The target is a DUF2750 domain-containing protein from Bacillales, and the starting design is a nanobody that sets CDR2 against a target loop and CDR3 against a helix.

Target sequence: MKLIKQFILKRPAEKRLTYFYAMVVTDEQVWLLRDKNNGDLLLLEDEGEYHFLLPVWPSRSFAEIEAAKIDHNSYEAFNVPLTTFLDDILVDIENDRGIAVIFPNGKDSNIQSRDEIKEMIRNL

Starting design: QLQLVESGGGLVQAGGSMRLSCAASGTISNYHFGWHRQAPGKQRELVAKIFDDNTVYDDSVKGRFTISRDNTKNTVYLQMNSLKVEDTAVYYCAAKKGYLGDFDYWGQGTQVTVSS

In silico complex, binder last:
Amino acid sequence: MKLIKQFILKRPAEKRLTYFYAMVVTDEQVWLLRDKNNGDLLLLEDEGEYHFLLPVWPSRSFAEIEAAKIDHNSYEAFNVPLTTFLDDILVDIENDRGIAVIFPNGKDSNIQSRDEIKEMIRNL
Amino acid sequence: QLQLVESGGGLVQAGGSMRLSCAASGTISNYHFGWHRQAPGKQRELVAKIFDDNTVYDDSVKGRFTISRDNTKNTVYLQMNSLKVEDTAVYYCAAKKGYLGDFDYWGQGTQVTVSS
């Protein structure tokens, strides 16, 4: 169980992206991190063209692993419906010049726009 | 322009319970709501936050306070149980749209005083 999760976390970003899509289409949920005390979304700095990155994960356990690396006592995982993620959260994020970063593992990740995510889901 | 009015504050003995209400001037379903408090000489702090079924609490009130809402009455509540003297403060209802940014709409506040 935990060994399988460590194996998935060590896969290249493209493989983790494929895994993410498979899980969120099946579960119709997306996992995020928020401040335990005020509920604000965890956002990451971008050294590139975006104001910030919104990290997302396919399950609670993967989000919790990453939260523990950042600050175990500050952040917690929570989930939203896939429709809320696409139609509310990502709309807000992209209006503020942010973008989703999918299933980061501390080393690499793929960024995906709302439109790219919708296109990929439609093709599954 | 959303307007918020708090009610339900007053004097209560330690160990007691109290419920605060926040009446909104319009539909609340698309707003994030928070209860904040400010004790004398201290900065205002978030106590609890709600959006849809998601709730968040400050560590100092977890297990004792419950935030809830009734969309049909456009009202948000804070149920406070096992009250302590250190819960004494002015309690403010606040609202914001969306997941980003600060709270934009604030009520006038209601005093809660917990006596020993």
């Amino acid at each position: 169980m935990k060994l399988i999760k460590q194996f998935i976390l060590k896969r290249p970003a493209e493989k983790r992206l494929t895994y993410f899509y498979a899980m969120v289409v099946t579960d119709e949920q997306v996992w995020l991190l928020r401040d335990k005390n005020n509920g604000d979304l965890l956002l990451l700095e971008d050294e590139g063209e975006y104001h910030f990155l919104l990290p997302v994960w396919p399950s609670r356990s993967f989000a919790e692993i990453e939260a523990a690396k950042i600050d175990h006592n500050s952040y917690e995982a929570f989930n939203v419906p896939l429709t809320t993620f696409l139609d509310d959260i990502l709309v807000d994020i992209e209006n503020d010049r942010g973008i989703a970063v999918i299933f980061p593992n501390g080393k690499d990740s793929n960024i995906q726009s709302r439109d790219e995510i919708k296109e990929m889901i439609r093709n599954l | 322009q959303l307007q918020l009015v708090e009610s339900g504050g007053g004097l209560v003995q330690a160990g007691g319970s109290m419920r605060l209400s926040c009446a909104a001037s319009g539909t609340i379903s698309n707003y994030h709501f928070g209860w904040h408090r400010q004790a004398p000489g201290k900065q205002r702090e978030l106590v609890a936050k709600i959006f849809d079924d998601n709730t968040v609490y400050d560590d100092s009130v977890k297990g004792r306070f419950t935030i809830s809402r009734d969309n049909t009455k456009n009202t948000v509540y804070l149920q406070m149980n096992s009250l302590k003297v250190e819960d004494t403060a002015v309690y403010y209802c606040a609202a914001k749209k969306g997941y980003l940014g600060d709270f934009d709409y604030w009520g006038q506040g209601t005093q809660v005083t917990v006596s020993s």

Binder K49 forms a salt bridge with target D40 and hydrogen-bonds to the backbone of target N38, while binder L46, N54 and V56 meet the stretch from target R34 to G39. Binder Y99 and L100 cover a largely hydrophobic patch. All structures and outcomes here come from computation, with nothing measured in a laboratory. Each step edits the incumbent, the best binder so far.

Is the T55->Q + Y57->Q + D58->L version, which replaces residues grazing target R34, K36 and N37, a better binder than the incumbent?

No, it is predicted to be poorer. The new side chains graze the same residues, so the contacts leave the loss unexplained.

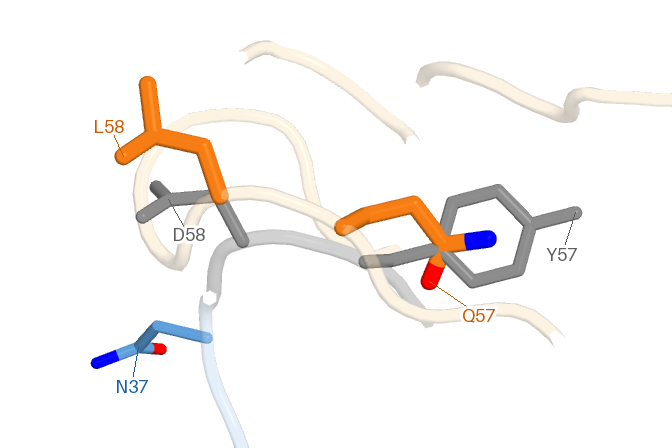
Y57->Q + D58->L beside target N37, with old side chains gray, new ones orange and target residues blue. Dashes in these pictures mark polar contacts in a single prediction; the discussion ignores those that don't recur across predictions.

Binder V56 rests against target R34, N37, N38 and G39, while its neighbors T55 and D58 make only glancing contact. How would T55->N + V56->E + D58->H change the interaction?

It would greatly weaken predicted binding, and no reliable pose emerges. A charge may be unwelcome in valine's close-fitting site.

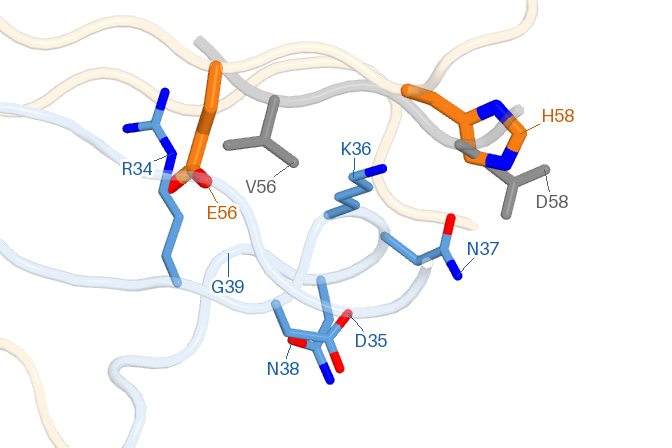
V56->E + D58->H beside target residues R34 through G39.

Binder N54 hydrogen-bonds to target R34, which binder V56 also touches. Does N54->Y + V56->L make the binder stick better?

No, modelled binding is far worse, with the pose uncertain. Both replacements are larger and may crowd the site.

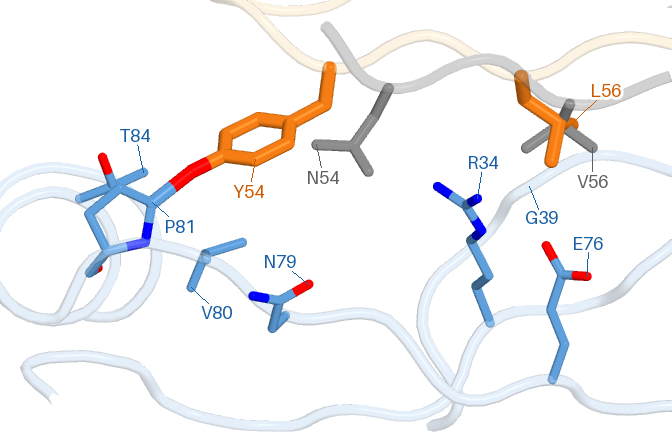
N54->Y + V56->L near target R34, G39 and N79.

Binder K96 grazes target D40; binder Y99 lies against target L41 and I89, its backbone hydrogen-bonding to target D92. True or false: K96->Y + Y99->I would favor binding.

False; it is expected to disfavor binding strongly. The pose is unresolved, but isoleucine may cover the patch less well than a ring.

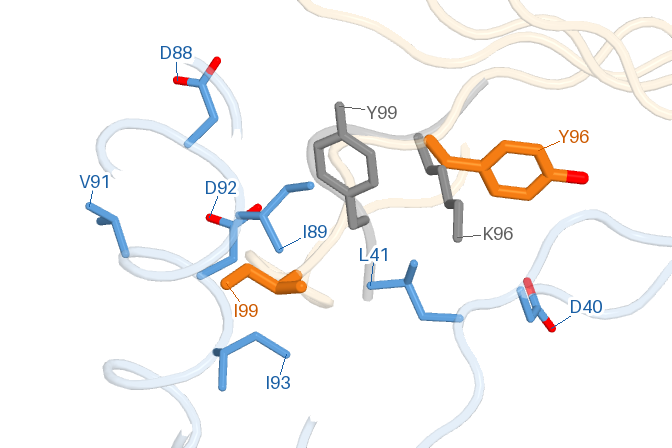
K96->Y + Y99->I overlaid on the incumbent's pose, near target D40, L41, I89 and D92.

Binder H32 has no lasting contact, G98 skims target D92, and binder Y99 covers target L41 and I89. Does H32->N + G98->S + Y99->W affect binding?

It doesn't appear to in the prediction, so the incumbent stays. Tryptophan adds target F78 and D88, and binder F51 meets target R34, while binder N54 shifts its hydrogen bond from that arginine to the backbone of target N79. Gains and losses may cancel.

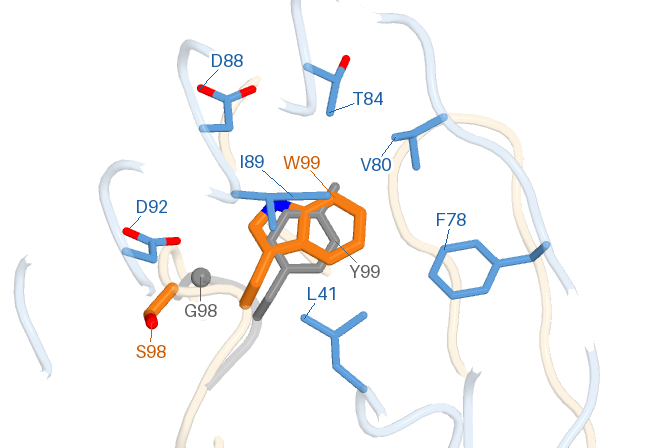
G98->S + Y99->W near target L41, F78, I89 and D92.

With binder V56 on the target loop and binder Y99 on the hydrophobic patch, is V56->T + Y99->V an improvement?

No, it is computed to be a much poorer binder, without a dependable pose. Added polarity at 56 or the lost ring at 99 could be responsible.

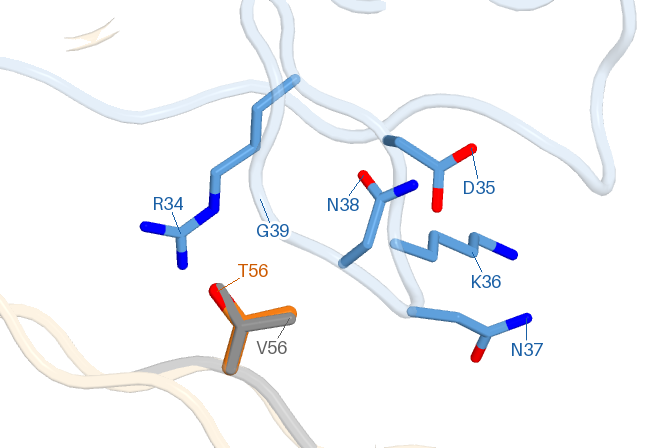
V56->T overlaid on the incumbent's pose, beside target R34 through G39.

How would N54->D + G98->N, at the hydrogen bond to target R34 and the light touch on target D92, change the interaction?

It would weaken it, by prediction. Aspartate could in principle pair with arginine, but the pose is too uncertain to explain the result.

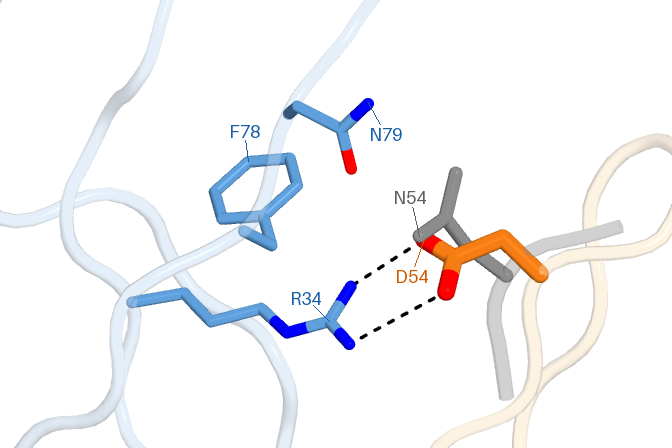
N54->D near target R34, F78 and N79.

Binder N54 and V56 both meet target R34, and binder L100 sits against target F52, I93 and D96. Does N54->D + V56->W + L100->K tighten binding?

No, predicted binding falls sharply, and the placement is unclear. Tryptophan may be too bulky, and lysine may suit leucine's partly hydrophobic surroundings poorly.

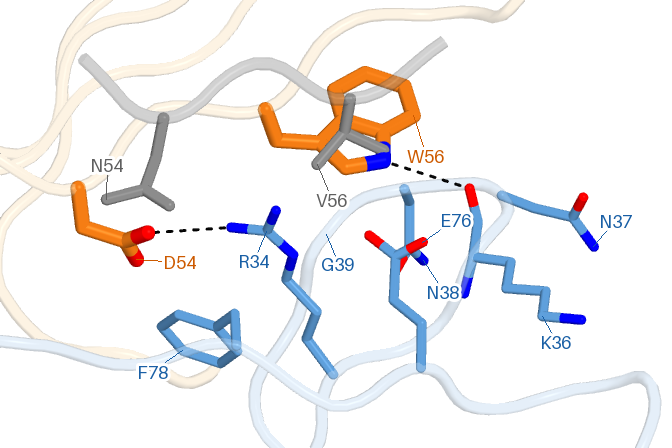
N54->D + V56->W near target R34, N37, N38 and G39.

Binder D52 lacks a stable contact, whereas N54 bonds to target R34. True or false: D52->S + N54->S would favor binding.

False; modelled binding declines. No trustworthy pose results, though serine may be too short to keep asparagine's hydrogen bond.

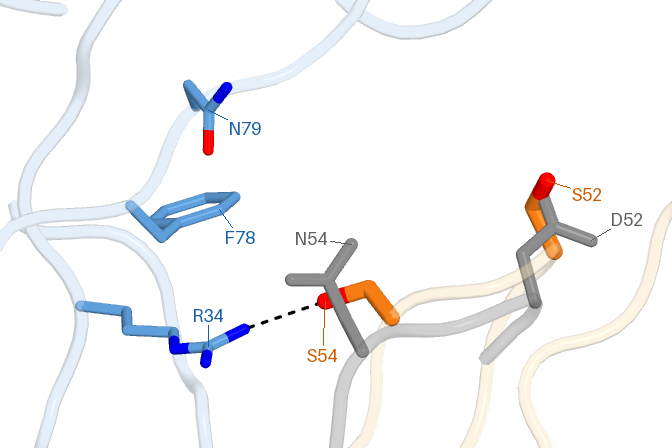
D52->S + N54->S near target R34, F78 and N79.

Does N54->Y + V56->E, replacing residues that meet target R34 and the adjoining loop, affect binding?

It seems to: computed binding weakens greatly, leaving no clear pose. Every variant so far that replaces binder V56 fares badly, suggesting a need for valine's shape, though none changes it alone.

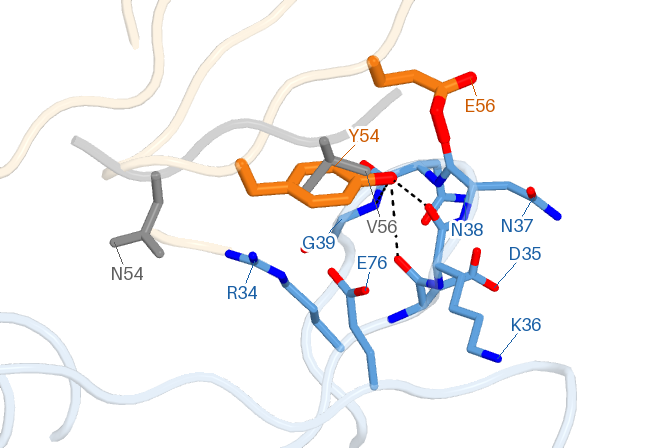
N54->Y + V56->E near target R34 through G39 and E76.

Binder D52 makes no regular contact, and Y99 lies on target L41 and I89. Is the D52->L + Y99->W version a better binder?

Yes, it is predicted to be better and becomes the incumbent. Leucine brushes target T84, while tryptophan keeps the backbone bond and also reaches target F78, V80 and D88. The broader ring plausibly helps, but the earlier tryptophan variant only ties, so the accompanying edits probably matter too.

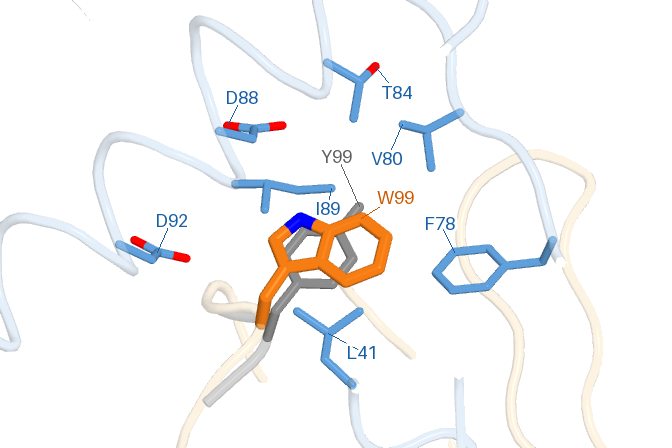
Y99->W among target L41, F78, V80, D88 and I89.

Binder K49 engages target N38, G39 and D40, and binder G98 skims target D92. How would K49->R + G98->M change the interaction?

It is expected to weaken it severely, and the pose is unsettled. Arginine keeps the charge but may fit badly, or methionine may hinder CDR3.

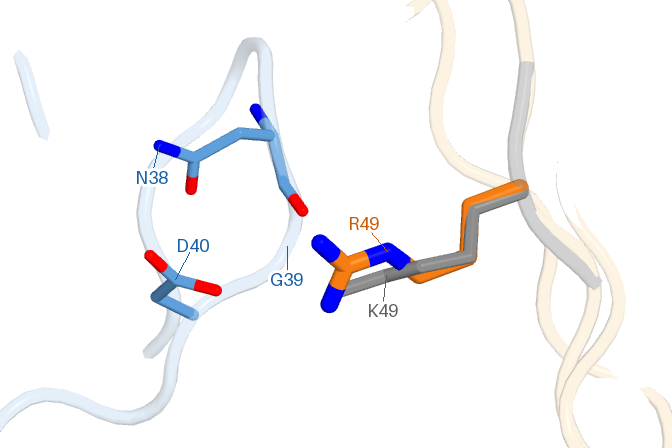
K49->R overlaid on the incumbent's pose, beside target N38, G39 and D40.

Binder S29 and N30 have no lasting contacts, and G98 only brushes target D92. Does S29->T + N30->S + G98->S make the binder stick better?

Yes, predicted binding improves, and all three edits carry forward. The contacts are unchanged and offer no explanation; an effect on loop shape is possible.

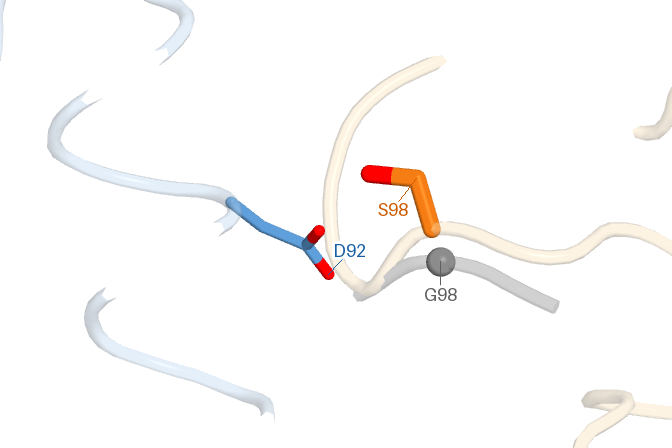
G98->S beside target D92.

Binder F51 grazes target T84 and D88, and binder L100 now rests on target I93. True or false: F51->Y + L100->I would favor binding.

True, as modelled, and this becomes the incumbent. Tyrosine presses against target D88 and hydrogen-bonds to it, presumably through its hydroxyl. Isoleucine meets target D92, I93 and D96, and binder W99 settles against target D92. Either edit could improve the fit along the helix.

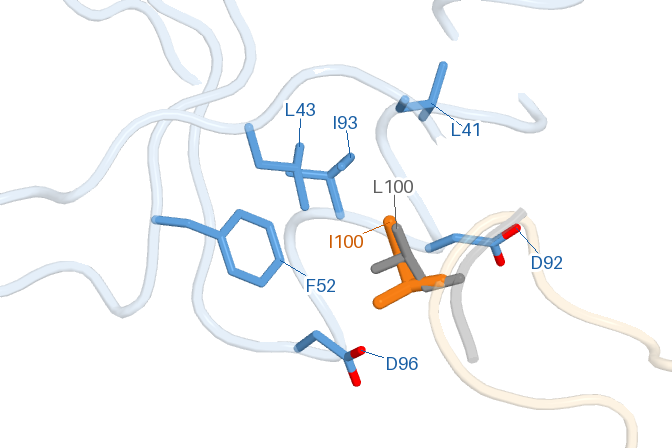
L100->I near target F52, D92, I93 and D96.

Binder W99 spans target L41, F78, D88, I89 and D92, and binder I100 meets target D92, I93 and D96. Does W99->Y + I100->L affect binding?

It seems to: predicted binding weakens. Leucine gains target F52, but tyrosine misses target F78, and neither packs against target D92, although the backbone bond survives. That lost coverage may explain the decline.

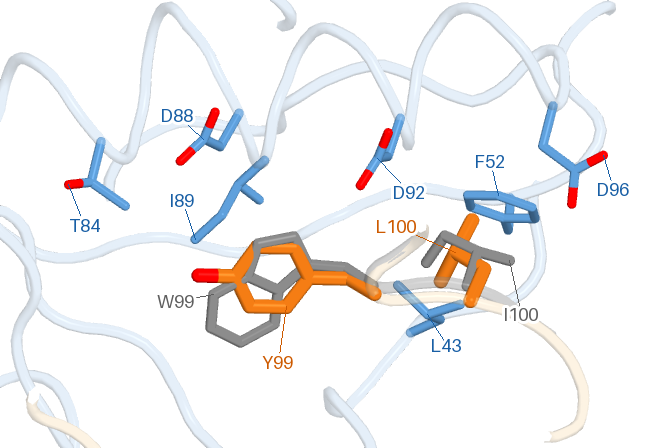
W99->Y + I100->L near target F52, D88, I89 and D92.

Binder K49 pairs with target D40, while binder Y57 and D58 graze target N37. Is the K49->T + Y57->H + D58->Y version a better binder?

No, it is computed to be far poorer, with no convincing pose. Threonine cannot form the salt bridge, a likely contributor.

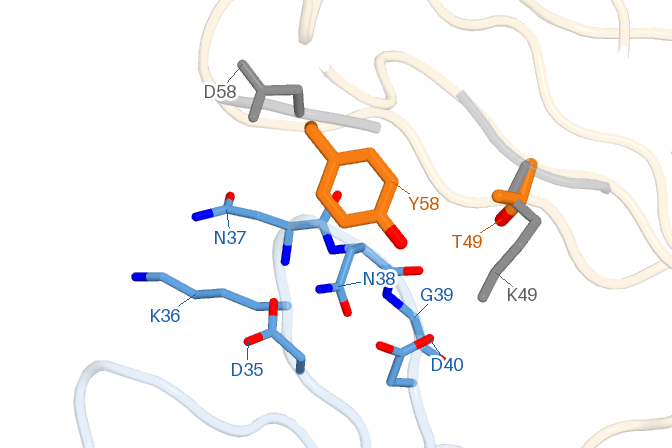
K49->T + D58->Y overlaid on the incumbent's pose, beside target D35 through D40.

Binder D58 and S98 brush target N37 and D92 respectively, and binder W99 covers the hydrophobic patch. How would D58->H + S98->Y + W99->Y change the interaction?

It would greatly weaken modelled binding, leaving the placement in doubt. Bulk at 98 and a smaller ring at 99 may unseat CDR3.

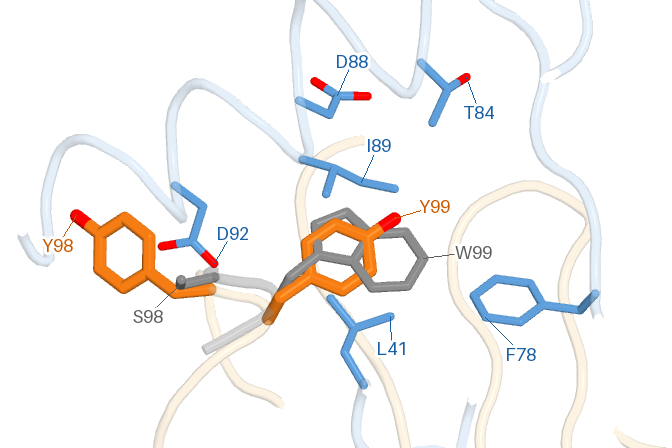
S98->Y + W99->Y near target L41, F78, I89 and D92.

Binder Y57 lightly touches target K36 and N37, and binder D58 skims the latter. Does Y57->P + D58->T make the binder stick better?

No, predicted binding is far worse. The light touches persist, and binder Y51 and I100 gain target G39 and F52 respectively. However, binder Y51 loses its hydrogen bond to target D88, while binder K49 and V56 lose their packing against target G39 and N37 respectively. Proline may distort CDR2 and displace its neighbors.

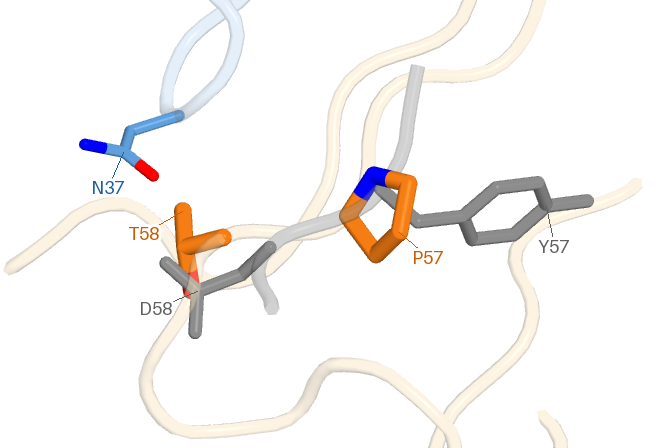
Y57->P + D58->T beside target N37.

The best design overall carries S29->T + N30->S + F51->Y + D52->L + G98->S + Y99->W + L100->I. It is predicted to bind far better than the start, with moderate confidence in its interface.

Final design: QLQLVESGGGLVQAGGSMRLSCAASGTITSYHFGWHRQAPGKQRELVAKIYLDNTVYDDSVKGRFTISRDNTKNTVYLQMNSLKVEDTAVYYCAAKKSWIGDFDYWGQGTQVTVSS

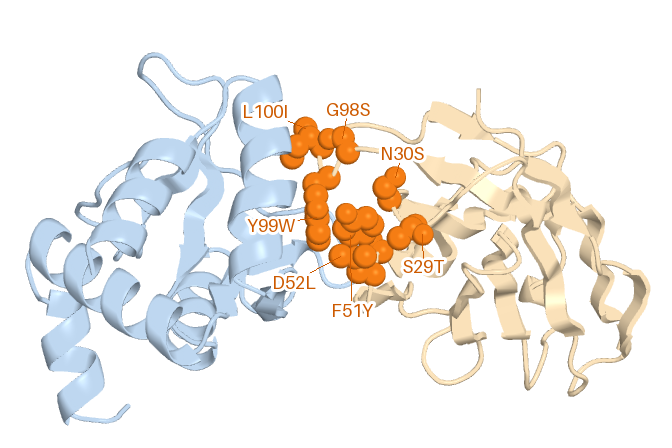
The final complex, with the target pale blue, the binder pale orange and side chains that differ from the start as orange spheres.

Along the target helix and its neighboring patch, the predictions favor a broad tryptophan ring at binder position 99, a branched hydrophobic isoleucine at 100, and a tyrosine at 51 that can hydrogen-bond to target D88. At the target loop, they favor lysine at binder position 49 for target D40 and a compact valine at binder position 56, supported by binder framework residues L46, D59 and K62.

Because edits always come in groups, each preference is an inference. The predictions argue against small aliphatic residues at binder position 99, bulk at 98, charge at 100, and larger or polar residues at 56. They also favor leaving binder K49, N54, Y57 and D58 alone, even though the last two make little direct contact.